Fitting a nanobody to a Paenibacillus carrier domain

The surface this nanobody covers is a patch of helices and loops on a carrier domain-containing protein from Paenibacillus. It mixes nonpolar methionine, isoleucine and leucine side chains with polar and charged ones, many of them acidic.

The target sequence is: MNTQINAQAITDSVTRIVNQHLQSSTEIKQTDSLKERGMDSIVCMRIIVELENEFNIEIEDEDLLIENYENINTITELMSRLVAKI

The starting binder is: QVQLVESGGGLVQAGGSLRLSCAASESISSIYRMGWFRQAPGPEREFVATIFLSDGFTYYRNSVKGRFTISRDNAKNTVYLQMNNMKPEDTAVYYCAANKSPDIVFLDDYDYWGQGTQVTVSS

Modelled complex:
Amino acid sequence: MNTQINAQAITDSVTRIVNQHLQSSTEIKQTDSLKERGMDSIVCMRIIVELENEFNIEIEDEDLLIENYENINTITELMSRLVAKI
Amino acid sequence: QVQLVESGGGLVQAGGSLRLSCAASESISSIYRMGWFRQAPGPEREFVATIFLSDGFTYYRNSVKGRFTISRDNAKNTVYLQMNNMKPEDTAVYYCAANKSPDIVFLDDYDYWGQGTQVTVSS
């Protein structure tokens, strides 16, 4: 019996959380700029809180850089790194 | 041009409490977010807490969660930082900061800054 957390599962969770908070009428693709799709400071911080809860992690100051939240792919890469540490 | 004036700093023993105030020169209902930062000798200025003034959403650096509370009083155009169970590591100059418009640059793009208030926690 094999149970693994993989990159696709992380991507799926991040995609769901992003779409829940951006209220976009069209699908947000993994490379779409979240800033151009309506992400401002408060939406970004709400997403960060939800990511912390979803993955049971604490995101530190050095990982709160806007570059980590450019698109779904960059958020997924950050989550993959942080989850691997626990 | 928003002017911010911090007050309430001082000396406190470890485990003690202080409340910082940040008075704004205009109504905080016209300000998008306000935050607290701190700088100890040597290290870079670090984020402490933010409040978004439209709906009161708050966010804290992990090392202060459960100990510090950011709050506001719209009638006094003032934001507060209640600091409980203080530790020597909290010793720093504390700065208030504000933005009037929304943006997605969270920790390094505040338009207005106060001059700071010293907080010292003795062991």

Numbering runs sequentially along each chain, with no antibody scheme. All structures and outcomes here come from comparing computed interfaces, not from measurement. Each trial edits the reference, meaning the best design so far.

Trial 1 makes p.Arg33Gln/p.Phe106Leu. In CDR1, Arg33 only grazes the target's Ser41, while Phe106 in CDR3 rests on its Leu64. Predicted binding improves, and the variant becomes the reference. Gln33 hydrogen-bonds to Ser41, as does the backbone of binder Pro102, and Leu106 settles among target Cys44, Met45, Leu65, Ile66 and Tyr69. Leucine may fit this largely nonpolar pocket better than a rigid ring, though either edit could be responsible.

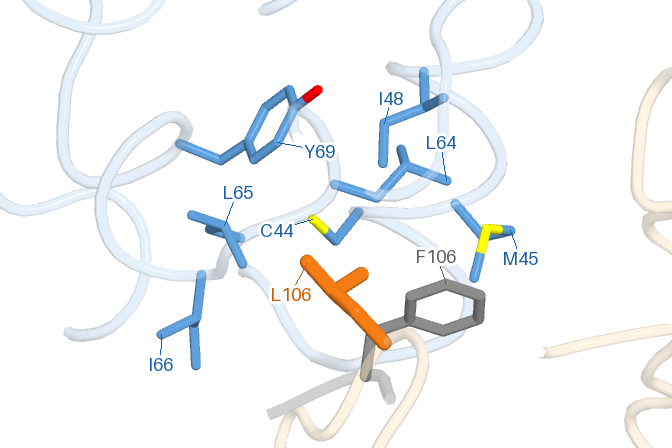
The p.Phe106Leu edit, old side chain gray and new orange, with target residues including Cys44, Met45 and Ile66 in blue. Only one of the repeated predictions is pictured each time, with dashes for its possible hydrogen bonds; the description keeps to bonds found in a majority of the models.

Trial 2 introduces p.Tyr32Trp/p.Leu107Phe. Tyr32 in CDR1 lies against target Ser41 and Ile42, hydrogen-bonding to the latter's backbone, and Leu107 in CDR3 touches target Asp61 and Leu64. The edits leave the binder about as potent in the prediction, so the reference stands. Trp32 bonds to Ser41 and still touches Ile42, Phe107 keeps only Leu64, and binder Gln33 and Asn62 lose hydrogen bonds. Gains and losses may roughly cancel.

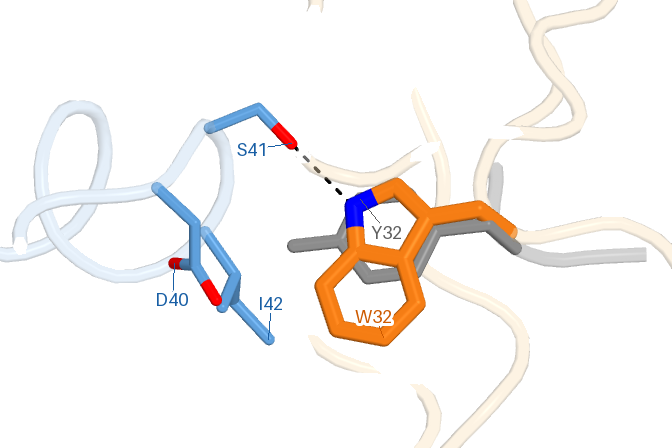
The p.Tyr32Trp edit beside target Asp40, Ser41 and Ile42.

Trial 3 is p.Tyr32Asn/p.Phe52Arg. Tyr32 and the CDR2 residue Phe52 both cover target Ser41 and Ile42, with Phe52 also reaching Met45. The computed effect on binding is strongly unfavorable. No reliable bound arrangement emerges, but replacing both rings with polar or charged groups plausibly leaves Ile42 without a nonpolar cover.

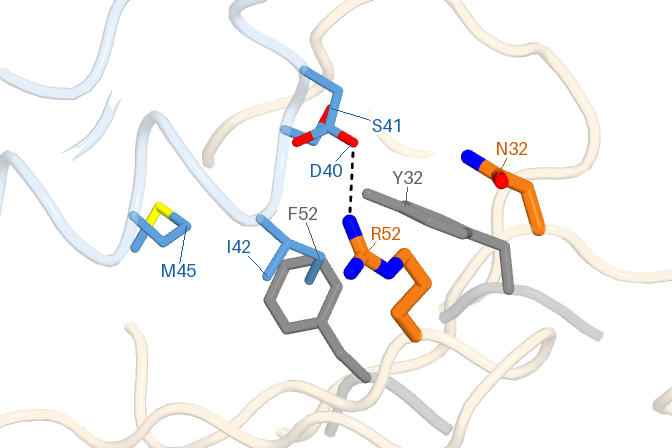
The p.Tyr32Asn/p.Phe52Arg edits near target Ser41, Ile42 and Met45.

Trial 4 makes p.Tyr59Thr/p.Leu106Val. Tyr59 in CDR2 spans target Met45, Ile48, Val49 and Leu64 and hydrogen-bonds to target Glu52, while Leu106 occupies the pocket by Cys44. This variant's modelled binding is far weaker than the reference's. Its placement is uncertain, though both replacements are shorter and probably cannot reach the same partners.

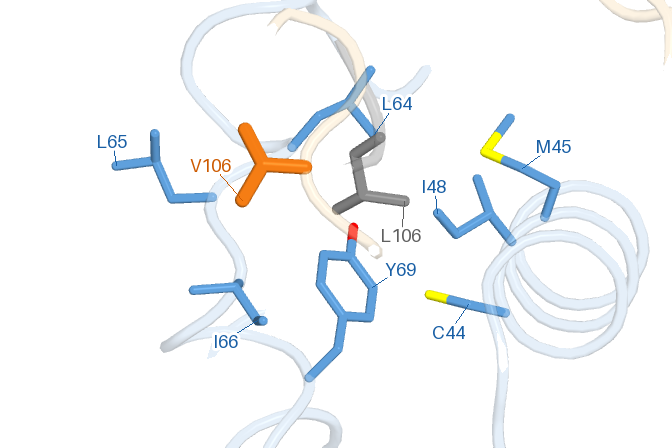
The p.Leu106Val edit among target Cys44, Met45, Ile66 and Tyr69.

Trial 5 brings p.Phe57Gln/p.Leu106Trp. Phe57 in CDR2 lies across target Ile42, Met45 and Arg46, and Leu106 sits in its pocket. Predicted binding is severely impaired, with no dependable structure to inspect. Tryptophan may be too bulky for the pocket, and glutamine may be a poor substitute for a flat, nonpolar face.

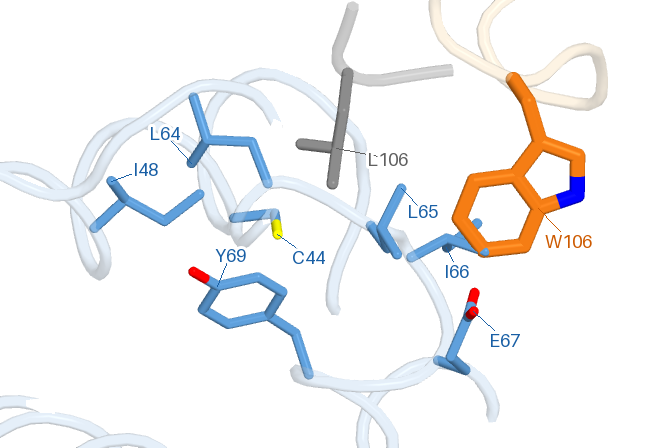
The p.Leu106Trp edit, laid onto the earlier design's pose, near target Cys44, Ile66 and Tyr69.

Trial 6 changes CDR3 with p.Asp103Ser/p.Leu106Asn. Asp103 just brushes target Ser41, whereas Leu106 contacts the pocket from Cys44 to Tyr69. The pair is predicted to make the binder much less potent. Ser103 bonds to Ser41 through its backbone, but Asn106 hardly reaches target Leu65, and binder Pro102 loses its hold on target Asp40 and Ser41. A polar amide is likely ill suited to such an oily site.

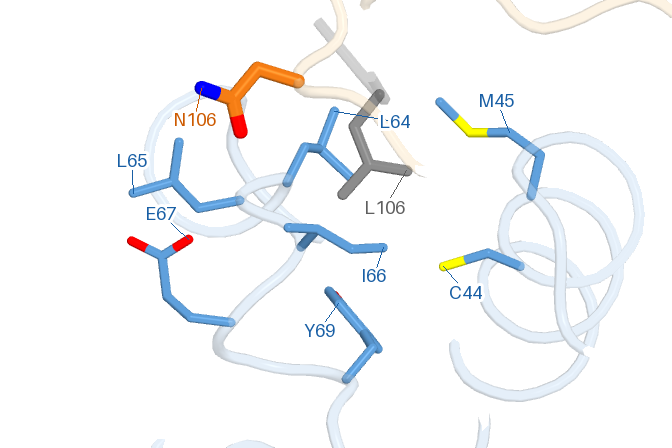
The p.Leu106Asn edit with target Cys44, Met45, Leu65 and Ile66.

Trial 7 makes p.Tyr32Trp/p.Leu107Gly, replacing the tyrosine on target Ser41 and Ile42 and the leucine on target Asp61 and Leu64. The computed effect on binding is favorable, and both edits pass into the reference. Trp32 hydrogen-bonds to Ser41 while Gln33 lets go of it, Pro102 gains a further bond there, and Leu106 reaches target Ile48. Only position 107 differs from trial 2, so glycine outperforms phenylalanine here, perhaps by letting CDR3 settle closer.

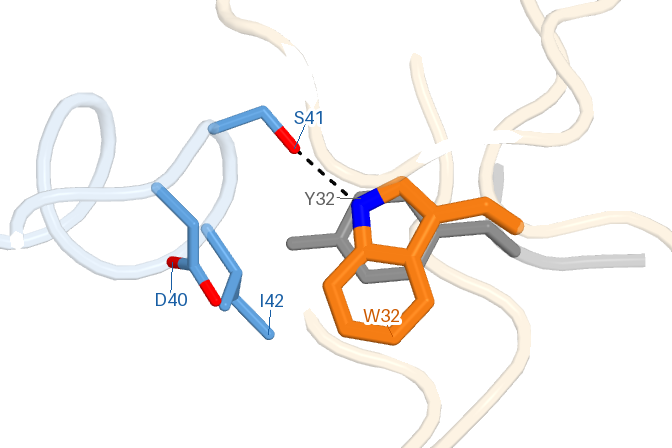
The p.Tyr32Trp edit against target Asp40, Ser41 and Ile42.

Trial 8 alters CDR2 with p.Phe52Ser/p.Asp55Glu. Phe52 covers target Ser41, Ile42 and Met45, and Asp55 forms a salt bridge with target Arg46. Binding is expected to be weaker than the reference's. Glu55 keeps the bridge and touches Ile42, but Ser52 retains only Ile42, and CDR3 loses some contact with target Asp40 and Ser41. The missing ring seems the likelier cause, although it is not tested alone.

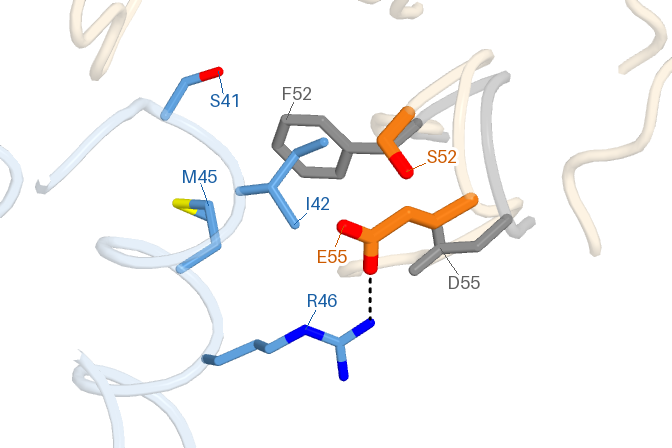
The p.Phe52Ser/p.Asp55Glu edits beside target Ile42, Met45 and Arg46.

Trial 9 is p.Phe52Glu/p.Pro102Ala. Alongside the ring over target Ile42 and Met45, it replaces the CDR3 proline that leans on target Asp40 and bonds to Ser41 through its backbone. Modelled binding is badly impaired, and no clear pose results. A carboxylate probably suits that nonpolar surface poorly, while alanine may loosen the loop.

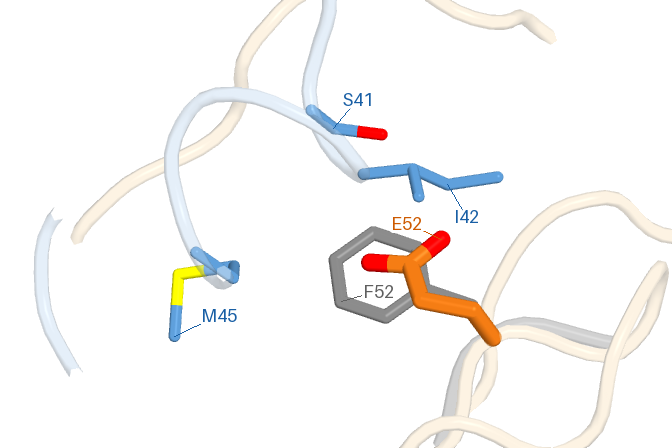
The p.Phe52Glu edit near target Ser41, Ile42 and Met45.

Trial 10 introduces p.Phe52Ile/p.Ile104Gln. Phe52 sits over target Ser41, Ile42 and Met45, and Ile104 in CDR3 touches target Met39, Asp40, Ser41, Cys44 and Ile66. The edits render the binder far less potent in the prediction, and the new contacts cannot be trusted. Isoleucine may not reproduce the ring's shape, and glutamine brings polarity to a partly greasy site.

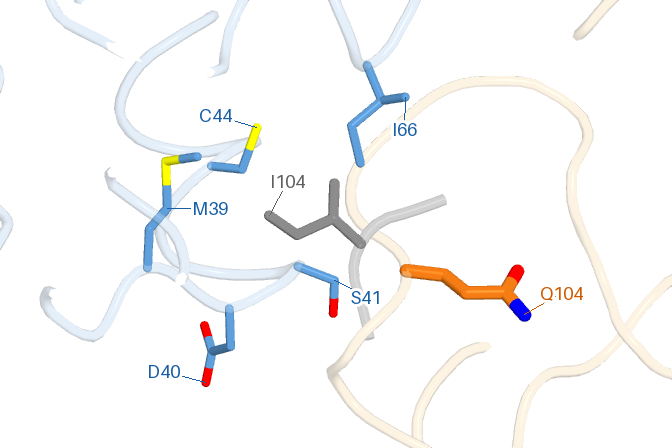
The p.Ile104Gln edit, laid onto the earlier design's pose, with target Met39, Cys44 and Ile66.

Trial 11 makes p.Asp55Gln/p.Phe57Ser. Both old residues engage target Arg46, Asp55 by charge and Phe57 by packing that extends to Ile42 and Met45. The predicted effect on binding is strongly unfavorable. The complex is too uncertain to read, but losing the charge and the ring together presumably weakens the grip on this helix.

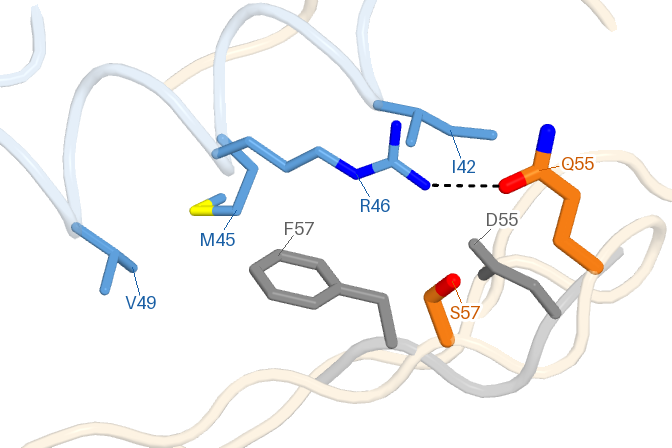
The p.Asp55Gln/p.Phe57Ser edits by target Ile42, Met45 and Arg46.

Trial 12 brings p.Phe52Tyr/p.Phe57Ile, changing the rings that share target Ile42 and Met45. Computed binding is far weaker than the reference's, and there are no reliable contacts to explain why. Both edits are chemically mild, which suggests that exact shape matters at one or both positions.

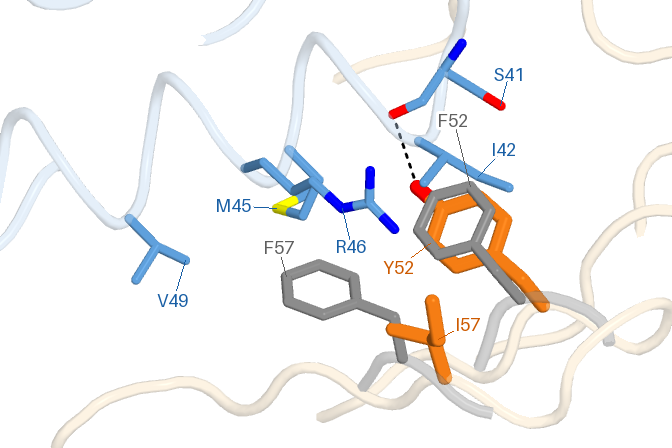
The p.Phe52Tyr/p.Phe57Ile edits over target Ser41, Ile42, Met45 and Arg46.

Trial 13 replaces the same rings, which together cover target Ser41, Ile42, Met45 and Arg46, with p.Phe52His/p.Phe57Leu. Predicted binding is greatly impaired. His52 keeps the old partners and adds hydrogen bonding to Ser41, while Leu57 misses Ile42 and binder Lys65 loses its salt bridge to target Glu52. Thinner nonpolar cover may contribute, but the contacts hardly explain so large a drop.

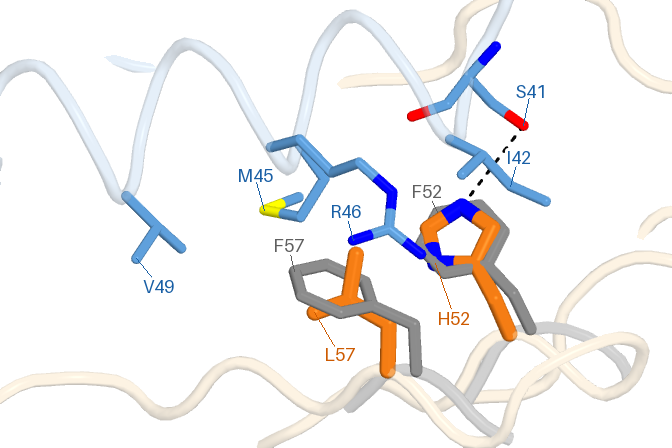
The p.Phe52His/p.Phe57Leu edits with target Ser41, Ile42, Met45 and Arg46.

Trial 14 is p.Phe57Asn/p.Pro102Gly. Phe57 rests on target Ile42, Met45 and Arg46, and Pro102 engages target Asp40 and Ser41. The edits are expected to make the binder much less potent. No convincing complex forms in the model, possibly because asparagine offers little packing surface and glycine makes the loop too mobile at this point.

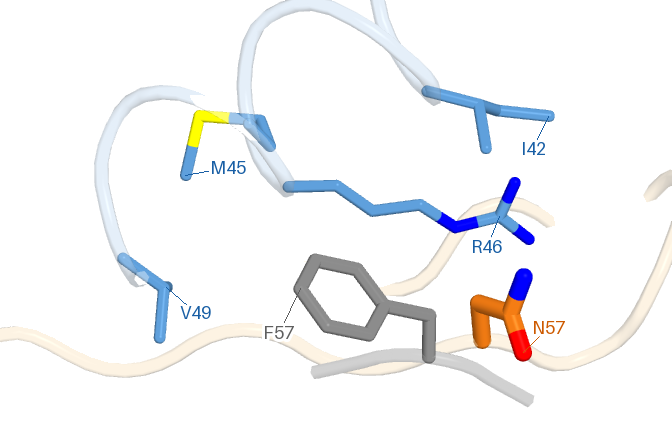
The p.Phe57Asn edit near target Ile42, Met45, Arg46 and Val49.

Trial 15 makes p.Asp103Tyr/p.Val105Leu in CDR3. Asp103 only skims target Ser41, and Val105 has no consistent partner. The computed effect on binding is favorable, and this variant becomes the reference. Tyr103 lies against target Lys35 and Asp40, and Leu105 contacts target Ser41, Cys44, Met45, Leu64, Leu65, Ile66 and Tyr69, largely taking over the pocket from Leu106. In the binder's framework, Arg61 gains a salt bridge to target Glu60 as Lys65 loses its own. Fuller packing may explain the gain, as may removing a negative charge near Asp40.

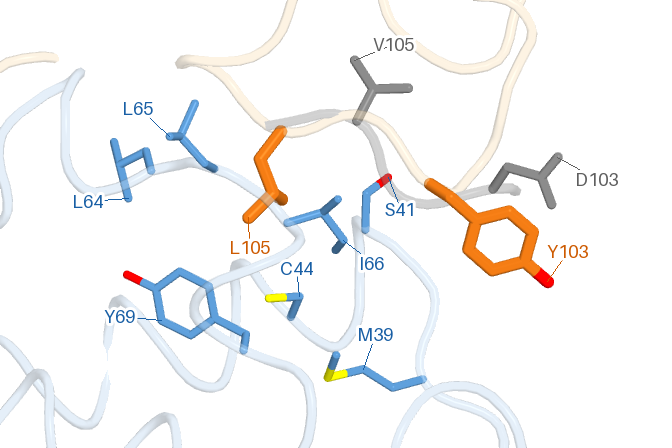
The p.Asp103Tyr/p.Val105Leu edits among target Met39, Cys44, Leu64, Ile66 and Tyr69.

Trial 16 introduces p.Asp55Phe/p.Phe57His. Asp55 now touches target Ile42 as well as pairing with Arg46, and Phe57 covers target Met45 and Arg46. Modelled binding is far weaker than the reference's, with no trustworthy pose. Phenylalanine cannot form the salt bridge, and histidine is probably too small or polar to stand in at position 57.

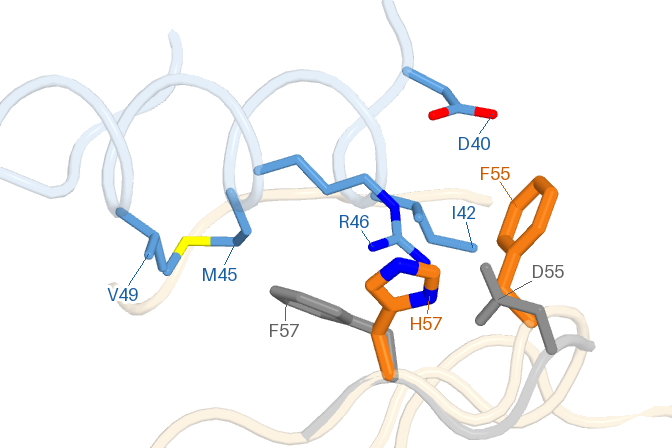
The p.Asp55Phe/p.Phe57His edits, laid onto the earlier design's pose, beside target Ile42, Met45 and Arg46.

Trial 17 brings p.Phe57Arg/p.Leu105Arg. Phe57 lies on target Met45 and Arg46, and Leu105 fills the pocket around target Cys44 and Ile66. Predicted binding is severely impaired. The binder's position is unresolved, but one arginine would likely face repulsion from Arg46, and the other would bury a charge among nonpolar groups.

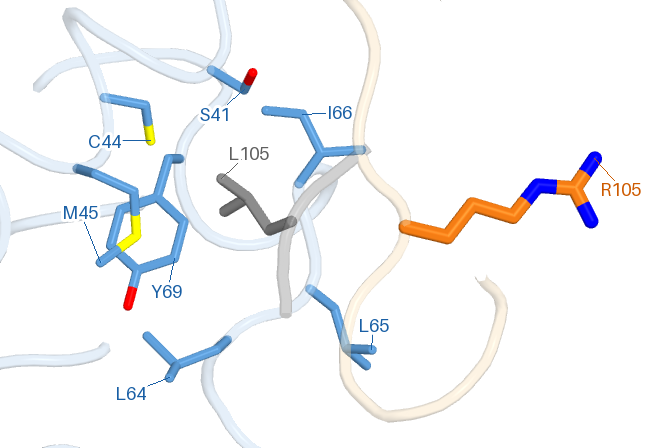
The p.Leu105Arg edit, laid onto the earlier design's pose, among target Cys44, Met45, Ile66 and Tyr69.

Trial 18 makes p.Trp32Tyr/p.Tyr103Phe. Trp32 touches target Asp40 and Ile42 and hydrogen-bonds to Ser41, while Tyr103 rests on target Lys35 and Asp40. The edits render the binder less potent in the prediction. Phe103 keeps the same partners, but Tyr32 makes only a hydrogen bond to Asp40, and binder Asn62 loses its bond to target Glu58. The smaller ring at position 32 is a plausible cause, though the edits are not separated.

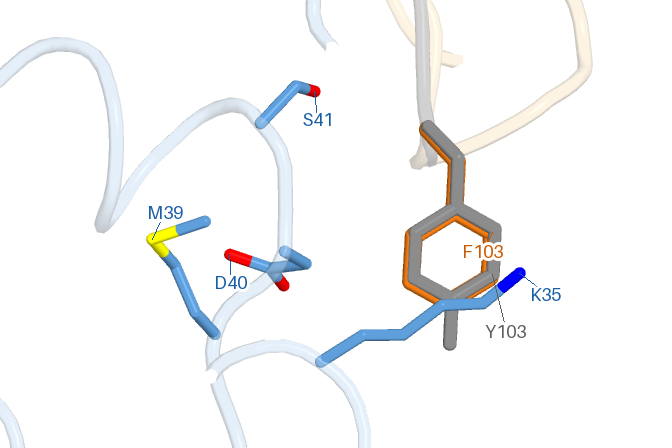
The p.Tyr103Phe edit beside target Lys35, Met39, Asp40 and Ser41.

The best design is therefore the one from trial 15, carrying p.Tyr32Trp/p.Arg33Gln/p.Asp103Tyr/p.Val105Leu/p.Phe106Leu/p.Leu107Gly. It is predicted to bind far better than the starting nanobody, with moderate confidence in the modelled interface.

Its sequence is: QVQLVESGGGLVQAGGSLRLSCAASESISSIWQMGWFRQAPGPEREFVATIFLSDGFTYYRNSVKGRFTISRDNAKNTVYLQMNNMKPEDTAVYYCAANKSPYILLGDDYDYWGQGTQVTVSS

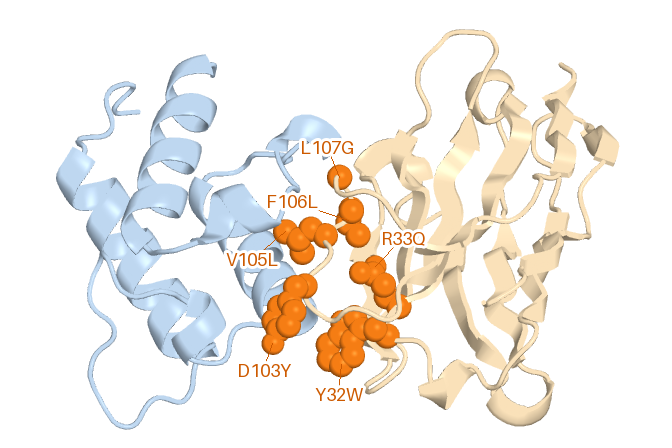
The whole final complex, with the target pale blue, the binder pale orange and side chains that differ from the start as orange spheres.

Against this target, the predictions favor a CDR3 leucine in the pocket formed by target Cys44, Met45, Leu65, Ile66 and Tyr69. Binder Leu105 supplies it, with Leu106 alongside on Met45 and Leu64. Around them, the favored loop has Pro102 presenting its backbone to target Ser41, an aromatic ring at 103 over target Lys35 and Asp40, and glycine at 107, whose backbone bonds to that of Leu64.

Along the target helix running from Ser41 to Glu52, they favor an aromatic cover of binder Trp32, Phe52, Phe57 and Tyr59, plus an acidic residue at 55 for target Arg46. Because edits come in pairs, these individual preferences remain inferences. Still, every variant that replaces Phe52 or Phe57 fares worse, even with a similar side chain. The predictions argue for keeping both rings and against putting charged, polar, shorter or much bulkier residues in place of the pocket leucine.